Antibody Fv design against a bacterial nucleotidyltransferase domain protein

The target is a bacterial polymerase beta nucleotidyltransferase domain-containing protein.

Target sequence: MNYQPYIDRLKKEKEKEKKLRANRRRRALEVAKELSTLLKNEFGAKKVYLFGSSLSNDTFYLHSDIDLGVEGIAPEKYLRALYEVNALHHGFKVDLIDLETCDDYLKRRILTKGREL

Starting Fv, with heavy (HC) and light (LC) chains each numbered sequentially: VH: DVQLQESGPSLVKPSQTLSLTCSVTGDDFASEAWSWIRKFPGNRLEYMGYVDSDGNTFYNPSLKSRISITRDTSKNQYYLDLNSVTTEDTATYYCANHGLDYWGQGTLVTVSA VL: DIVLTQSPATLSVTPGNSVSLSCRASQSVRSRLHWYQQKSHESPRLLIKYVNDLASGIPSRFRGRGRGTRFRLSINSVETEDFGMYFCQQSLTDLKTFGGGTKLEIK

A model of the two together, with the target as the first chain:
């Protein structure tokens, strides 16, 4: 029995899925950079870090599509910042971690494994 | 990596409905919101509206109840219907994502008797 | 509606010189102001998001600044490929609006 046509179809589907995942990760990076600029310009953020896929084994906040760690946002502005970065219809769910109040383990992971934007 | 392409008629008679399709490739169509924009002769750009991932819409008030924007996630397409057109609706029509990062090539629609 | 007024309507420049384009909003748009280039027979191309975030692939000779109601786009050392229309666009509200454009042309 010849299984080669089925094997070829499966390979094609895997390559298609790989391309779609790569495109979504590239789009996520673009959106994250735009959100970093918005957070700095409107909410006083001094530093913004992208993390997430490199931290996939950290279970606390990993259900979101874009994970940002921030420094410098005044406490009273934090919830509005979180709301506004999610209200832009970019197609991603955004989690915003305040590095000045989060637990020390998460802070170290973000600062060592994350990418400053 | 995102590609958008408009399709539909290039000539529409007054009082008819202008219907356009946008086909989207190379991105996560289902999760994003999608927009229509038009450019009149004389280089004036007008935002027409969007449809979001849940099917909710926003429409430019100047288009009142003449406009409808819908989507079909199974086809990676979304649509523009503009009712009761006049010669003032002659324009190049563009599809784009909500953030207006990616635009289609545009399609000229002429409204003429 | 938030009205965006661009000036001047036309800028004539010799390649190699620098230019600055103005966009004024009828009310504050905070930092929700973006810039586009459109050449003849092409679609608009995003240059800058949120006042000063250069879009991917845009050369660093393009620079944005401003806040609130007054914004500027600068092009240092204009190159021949830079000629065309430039539009500002605000996204503070769902009803996005565009400026009337500035045409950049060769002197």
């Amino acid at each position: 029995m010849n299984y080669q046509p089925y094997i070829d179809r499966l390979k094609k589907e895997k390559e298609k899925e790989k391309k779609l995942r790569a495109n979504r990760r590239r789009r996520a990076l673009e959106v994250a950079k735009e959100l970093s600029t918005l957070l700095k310009n409107e909410f006083g953020a001094k530093k913004v870090y992208l993390f997430g896929s490199s931290l996939s084994n950290d279970t606390f906040y990993l259900h979101s599509d874009i994970d940002l760690g921030v420094e410098g946002i005044a406490p009273e502005k934090y919830l509005r910042a979180l709301y506004e970065v999610n209200a832009l219809h970019h197609g991603f769910k955004v989690d915003l971690i305040d590095l000045e109040t989060c637990d020390d383990y998460l802070k170290r992971r973000i600062l060592t494994k994350g990418r400053e934007l | 990596d995102v590609q958008l392409q408009e399709s539909g008629p290039s000539l529409v008679k007054p009082s008819q409905t202008l219907s356009l399709t946008c086909s989207v490739t190379g991105d996560d169509f289902a999760s994003e919101a999608w927009s229509w924009i038009r450019k009149f002769p004389g280089n004036r750009l007008e935002y027409m509206g969007y449809v979001d991932s849940d099917g909710n819409t926003f429409y430019n008030p100047s288009l009142k109840s003449r406009i409808s924007i819908t989507r079909d996630t199974s086809k990676n397409q979304y649509y523009l219907d503009l009712n009761s057109v006049t010669t003032e609706d002659t324009a190049t029509y563009y599809c784009a994502n909500h953030g207006l990062d990616y635009w289609g090539q545009g399609t000229l629609v002429t409204v003429s008797a | 509606d938030i009205v965006l007024t661009q000036s001047p309507a036309t800028l004539s420049v010799t390649p190699g010189n620098s230019v600055s384009l103005s966009c004024r909003a009828s009310q504050s748009v905070r930092s929700r102001l973006h810039w586009y280039q459109q050449k003849s027979h092409e679609s608009p191309r995003l240059l800058i998001k949120y006042v000063n975030d250069l879009a991917s692939g845009i050369p660093s000779r393009f620079r944005g600044r401003g806040r609130g109601t007054r914004f500027r786009l600068s092009i240092n050392s204009v190159e021949t490929e830079d000629f065309g229309m430039y539009f500002c666009q605000q996204s503070l509200t769902d009803l996005k609006t565009f400026g009337g454009g500035t045409k950049l042309e060769i002197k």

All structures and effects here come from computing and comparing predicted complexes, and none is measured.

The first candidate has glycine in place of LC Ser31 and methionine in place of LC Arg32. For this binder, the pair is predicted to hinder binding severely. In the starting CDR-L1, the serine hydrogen-bonds to target Glu42, while the arginine lies against target Leu38 and forms salt bridges with Glu42 and Glu84. Neither new side chain offers that polar chemistry, a plausible cause, but the candidate cannot be placed reliably enough to read its contacts. The start remains the parent sequence.

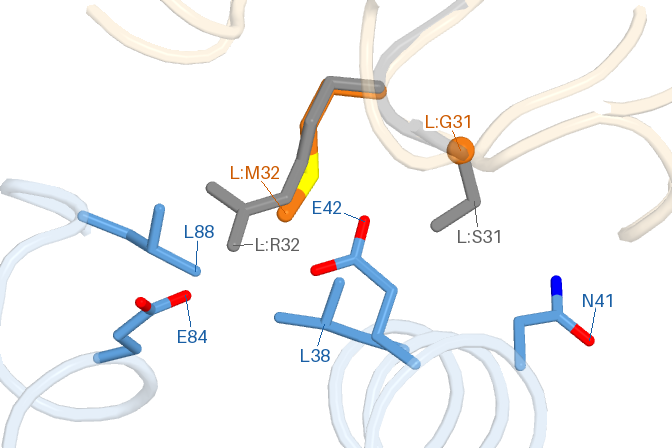
LC Gly31 and Met32 overlaid on the parent pose near target Leu38, Glu42 and Glu84, with old side chains gray, new ones orange and target residues blue. Dashes in these pictures mark polar contacts in a single prediction; the description keeps to bonds found in a majority of the models.

The thing to know about phenylalanine in place of HC Asp27 with glutamine in place of HC Tyr102 is that the predicted interaction hardly changes. The phenylalanine in CDR-H1 rests on target Arg27, where the aspartate had no lasting partner. In CDR-H3, the glutamine gives up the tyrosine's contacts with target Arg27 and Glu30, and polar links to target Asn23, Arg24 and Arg26 disappear elsewhere. Gains and losses may cancel, and neither replacement is kept.

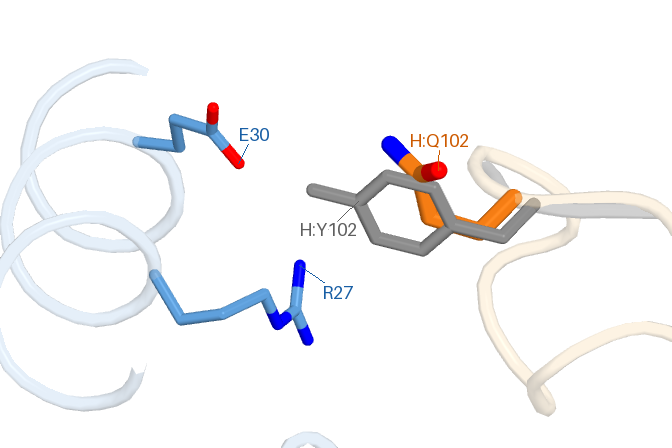
Glutamine in place of HC Tyr102, with target Arg27 and Glu30.

If the binder takes serine in place of LC Arg32, its complex is expected to form less readily. The salt bridges from this position to target Glu42 and Glu84 vanish, and the Fv adopts a different pose in which the serine hydrogen-bonds to target Asp103. This suggests that the long, positive arginine helps fix the binder on the acidic patch. The parent sequence stands.

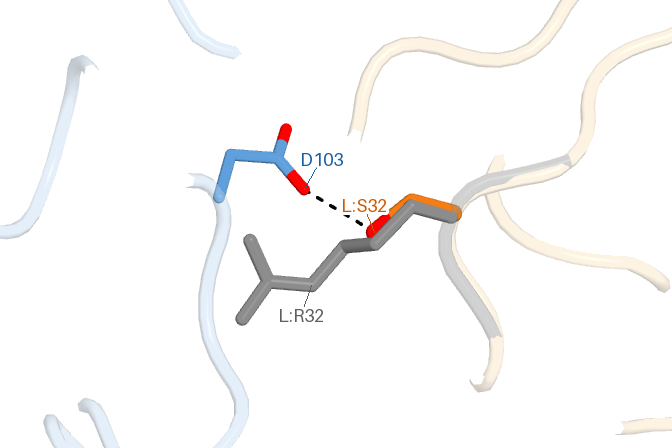
Serine in place of LC Arg32, with target Asp103 and the parent binder overlaid on the new pose.

Per the model, with asparagine in place of HC Asp27 and methionine in place of LC Asp53, binding moves upward relative to the parent sequence. The CDR-L2 aspartate touched only target Thr37, whereas methionine lies along Lys33, Glu34 and Thr37 of that helix, and LC Tyr50 now reaches the threonine too. A flexible, uncharged side chain probably suits a site beside a glutamate better than an acid does. The asparagine only grazes target Arg27, though its share cannot be separated. This candidate becomes the parent sequence.

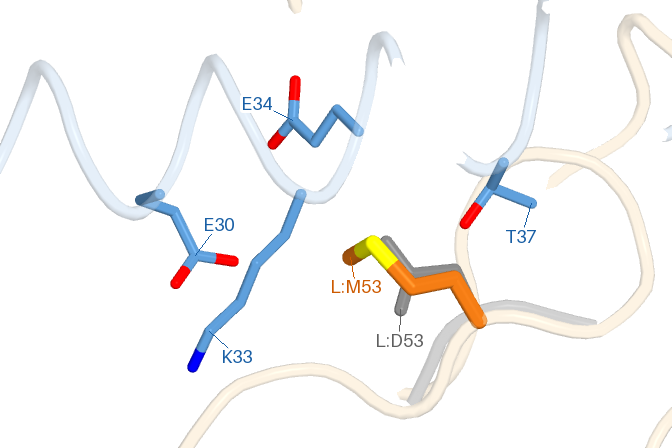
Methionine in place of LC Asp53, with target Lys33, Glu34 and Thr37.

For this binder, serine in place of HC Asn97 with lysine in place of LC Arg30 is predicted to hinder binding. The lysine still lies against target Glu42 but lacks the arginine's salt bridges to Glu42 and Glu84. The serine in CDR-H3 loses a faint contact with target Arg27, while HC Glu32 and Ala33 stop packing against target His90 and His89. Either replacement could be responsible, and both are dropped.

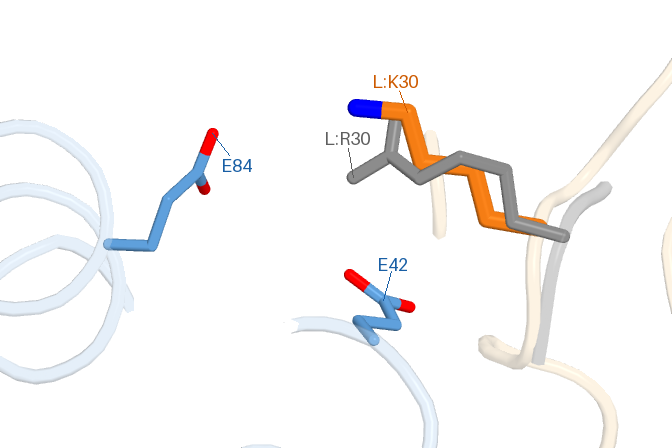
Lysine in place of LC Arg30, with target Glu42 and Glu84.

The thing to know about asparagine in place of LC Arg30 is that it leaves the modelled interaction about as it was. The same salt bridges go, contact with target Glu42 stays, and HC Tyr50 settles against target His89. Those bridges therefore look dispensable, which points tentatively to HC Ser97 as the trouble in the previous candidate. The parent sequence keeps its arginine.

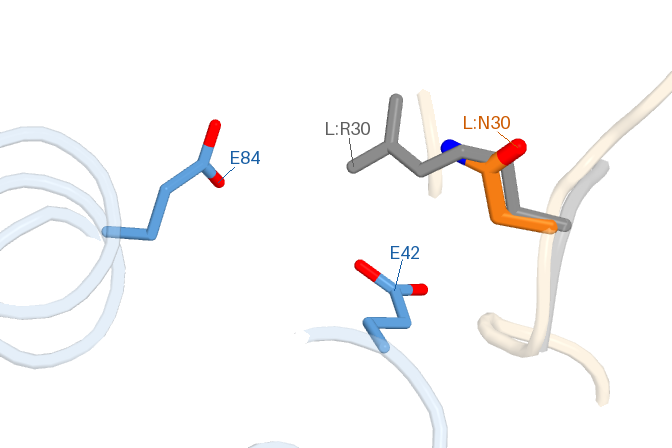
Asparagine in place of LC Arg30, with target Glu42 and Glu84.

If the binder takes arginine in place of HC Tyr102 and histidine in place of LC Val51, the complex is predicted to form less readily. The arginine pairs with target Glu30 but puts a positive charge beside target Arg27, where the aromatic ring used to rest. The histidine gains a hydrogen bond to target Asn41, yet neighbouring LC Tyr50 comes away from target Glu34 and Thr37. Repulsion and lost packing may outweigh the new bonds. Neither replacement is carried forward.

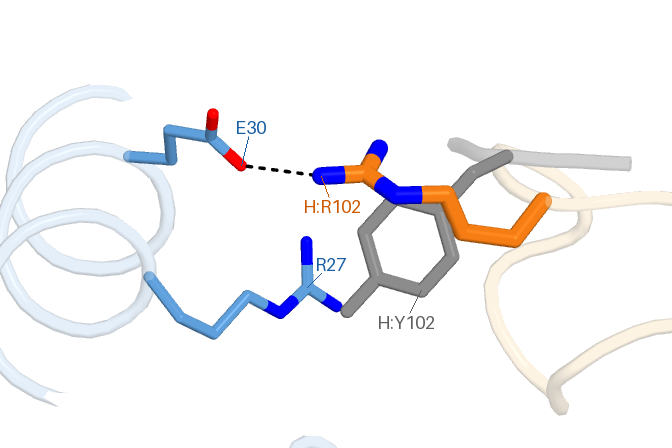
Arginine in place of HC Tyr102, with target Arg27 and Glu30.

With tyrosine in place of HC Asn27 and valine in place of LC Ser56, computed binding moves neither up nor down. The tyrosine makes fuller contact with target Arg27, and the valine in CDR-L2, like the serine, only brushes target Glu30. An aromatic ring at HC position 27 again brings no evident benefit, and the parent sequence is unchanged.

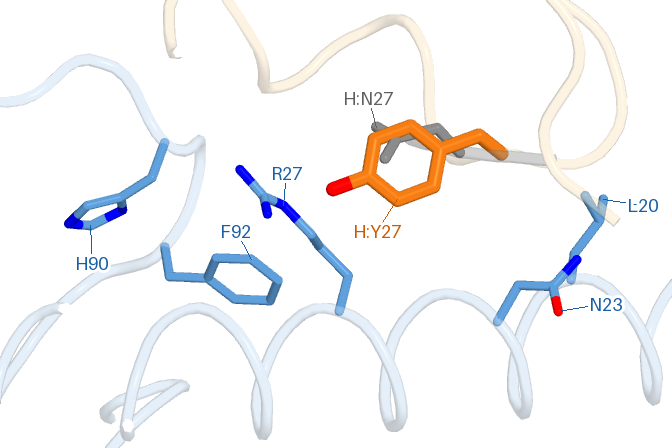
Tyrosine in place of HC Asn27, with target Leu20, Asn23, Arg27, His90 and Phe92.

For this binder, glycine in place of HC Asp28 with valine in place of LC Arg32 greatly hinders predicted binding. Glycine removes the CDR-H1 side chain that formed a salt bridge with target Arg24, and valine cannot pair with target Glu42 or Glu84. No trustworthy pose emerges, so it is only an inference that losing charged contacts on both chains unseats the Fv. Both replacements are discarded.

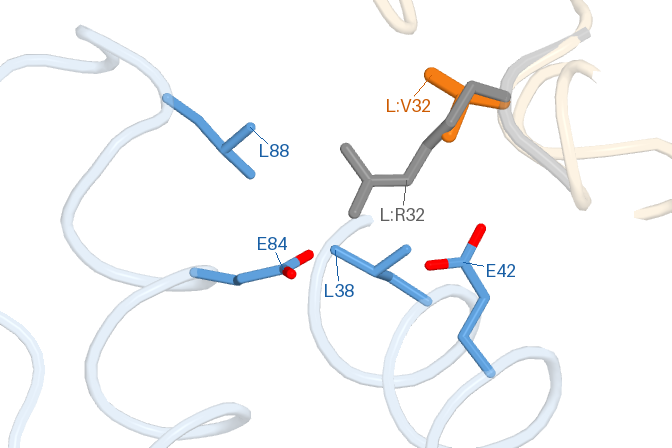
Valine in place of LC Arg32, overlaid on the parent pose, with target Leu38, Glu42, Glu84 and Leu88.

The thing to know about histidine in place of HC Ala33 is that it weakens the predicted interaction. This CDR-H1 alanine sits against target His89, their backbones joined by a hydrogen bond. Histidine still touches and bonds to that residue, but the backbone pairing goes, as do the bond from HC His98 to target Leu88 and the contact of HC Glu32 with target His90. The larger side chain seems to crowd the target loop, and alanine stays.

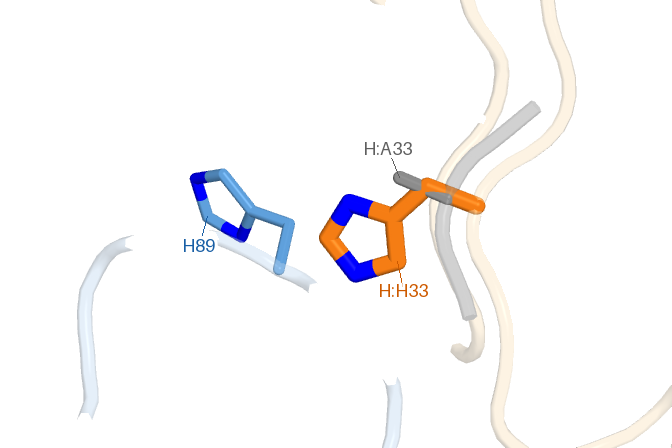
Histidine in place of HC Ala33, with target His89.

Given tyrosine in place of HC Asp101 and histidine in place of LC Asn52, the complex is expected to form less readily. The CDR-H3 tyrosine trades a salt bridge with target Arg27 for packing against Arg27 and Glu34 and a hydrogen bond to the latter. Meanwhile LC Lys49 loses its salt bridge to that glutamate, perhaps displaced by the ring, and the histidine fails to keep the asparagine's hydrogen bond to target Asn41. The parent sequence is retained.

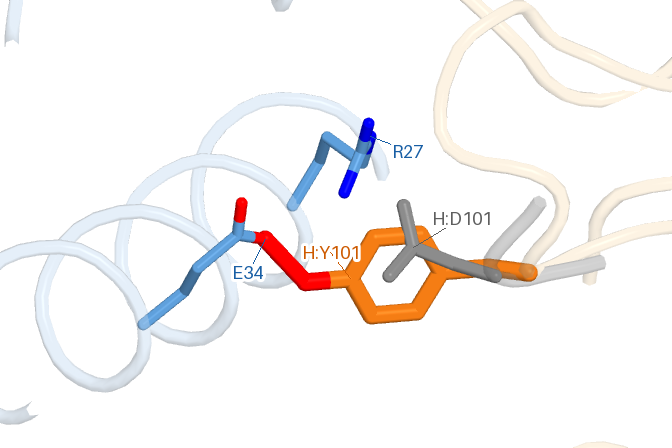
Tyrosine in place of HC Asp101, with target Arg27 and Glu34.

Per the model, binding with glutamine in place of LC Arg30 stays level with the parent sequence. Like asparagine, glutamine touches target Glu42 without the salt bridges, while HC Tyr50 gains packing and a hydrogen bond at target His89. A neutral amide appears sufficient here, but the replacement is not adopted.

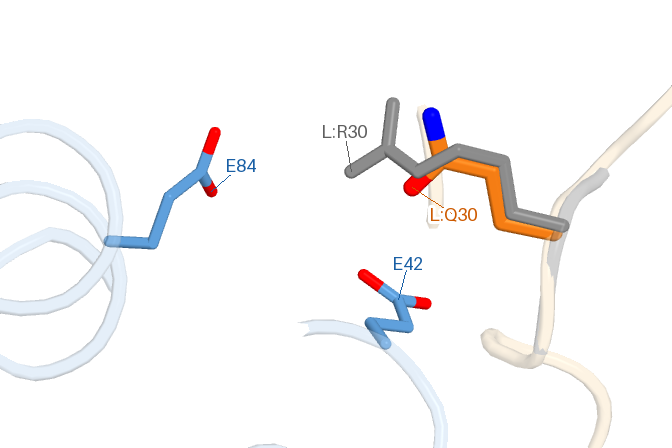
Glutamine in place of LC Arg30, with target Glu42 and Glu84.

For this binder, asparagine in place of HC Asp52 is predicted to help binding. The CDR-H2 aspartate scarcely reached target His89, whereas asparagine hydrogen-bonds to it, and LC Arg67 gains a bond to the backbone of target Asn41. The amide is similar in size but uncharged and able to donate a hydrogen bond, which may suit the histidine better. This candidate is the new parent sequence.

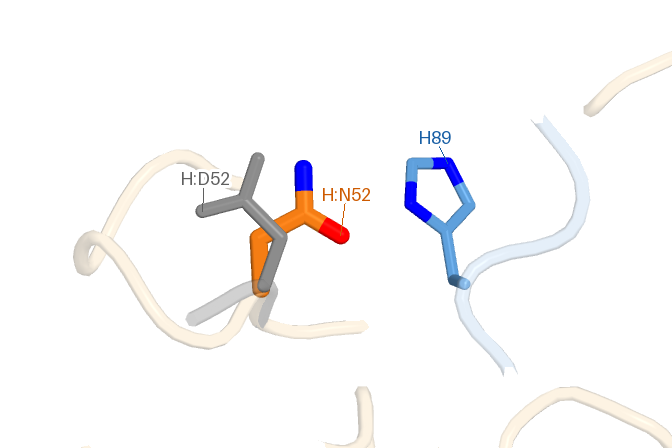
Asparagine in place of HC Asp52, with target His89.

The thing to know about tryptophan in place of HC Asn97 with asparagine in place of LC Lys49 is that the pair sharply weakens the modelled interaction. The framework lysine formed a salt bridge with target Glu34 that asparagine cannot reproduce, and tryptophan adds much bulk where the old residue just skimmed target Arg27. Either could be disruptive, but the pose is too uncertain to tell. Neither is kept.

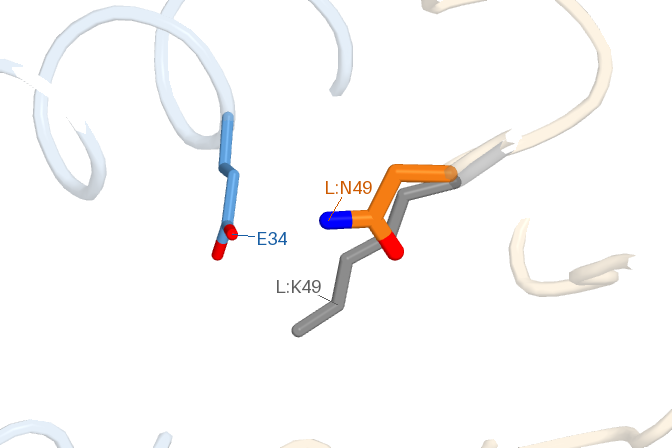
Asparagine in place of LC Lys49, overlaid on the parent pose, with target Glu34.

If the binder takes tyrosine in place of HC Asp28 and asparagine in place of HC Asp101, the complex is predicted to form more readily. The tyrosine gives up a salt bridge to target Arg24 but still lies against it, reaches target Leu62 and His63, and hydrogen-bonds to that histidine. HC Asp101 paired with target Arg27 while sitting near the like charge of target Glu34, and asparagine hydrogen-bonds to both. Broader packing and relief of repulsion may each contribute. Both replacements enter the parent sequence.

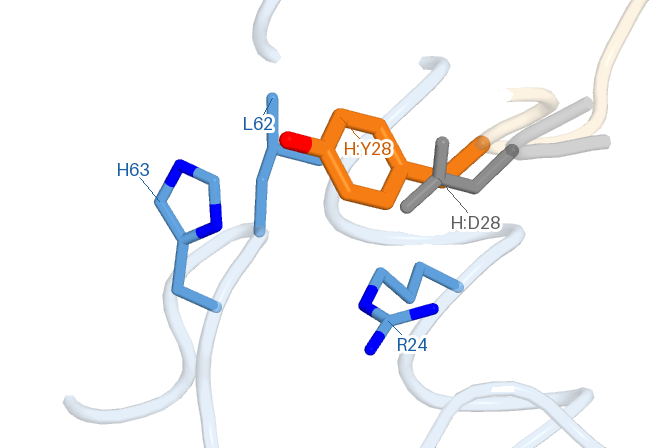
Tyrosine in place of HC Asp28, with target Arg24, Leu62 and His63.

With threonine in place of HC Asn52 and leucine in place of LC Val51, modelled binding shifts little either way. Threonine rests against target His89, which the asparagine only grazes in the current parent sequence, and leucine stays as marginal to target Asn41 as valine was. HC Tyr102 and LC Tyr50 lose packing against target Arg27 and Thr37, possibly offsetting any gain. The pair is left out.

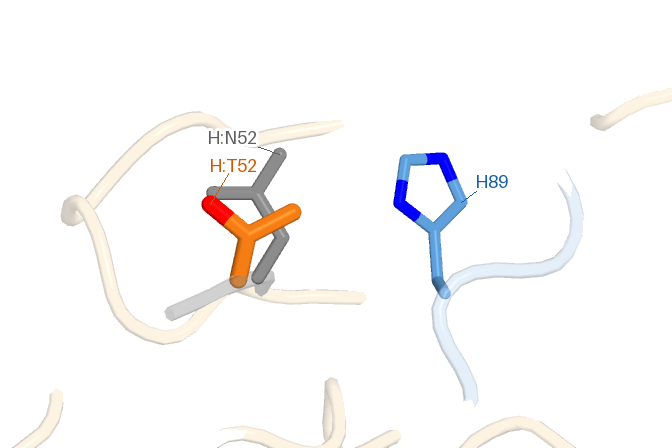
Threonine in place of HC Asn52, with target His89.

The best design overall carries HC Asn27, Tyr28, Asn52 and Asn101 together with LC Met53. It is predicted to bind far better than the start, with a confidently modelled interface.

Final sequence: VH: DVQLQESGPSLVKPSQTLSLTCSVTGNYFASEAWSWIRKFPGNRLEYMGYVNSDGNTFYNPSLKSRISITRDTSKNQYYLDLNSVTTEDTATYYCANHGLNYWGQGTLVTVSA VL: DIVLTQSPATLSVTPGNSVSLSCRASQSVRSRLHWYQQKSHESPRLLIKYVNMLASGIPSRFRGRGRGTRFRLSINSVETEDFGMYFCQQSLTDLKTFGGGTKLEIK

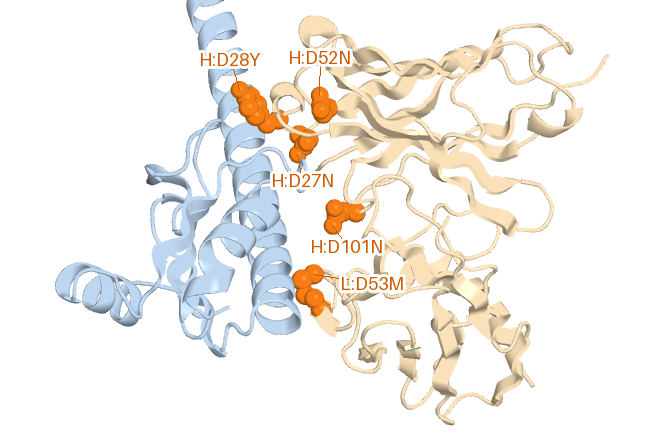
The final complex, with the target pale blue, the binder pale orange and side chains that differ from the start as orange spheres.

Against this target, the predictions favor a light chain that keeps Arg32 facing target Glu42 and Glu84, while LC position 30 tolerates a neutral amide. Along the helix from target Lys33 to Glu42, the favored design uses LC Met53 and Tyr50 for packing, LC Lys49 for a salt bridge, and LC Ser31 and Asn52 for hydrogen bonds, although none of these is tested alone.

On the heavy chain, the predictions favor a small Ala33 and a neutral, polar residue at position 52 beside target His89, with HC Tyr50 and His98 holding the same loop. They also favor, as a pair, HC Tyr28 reaching target Leu62 and His63 and HC Asn101 between the opposite charges of target Arg27 and Glu34. HC Glu32 and Tyr102 engage that arginine as well. Every retained replacement exchanges an aspartate for an uncharged residue, which suggests that this mixed-charge surface often prefers packing and hydrogen bonds to extra acid. The changes to avoid are removing LC Arg32 and adding bulk at HC position 33, and, on the weaker evidence of paired replacements, altering HC Asn97 or placing a positive charge beside target Arg27.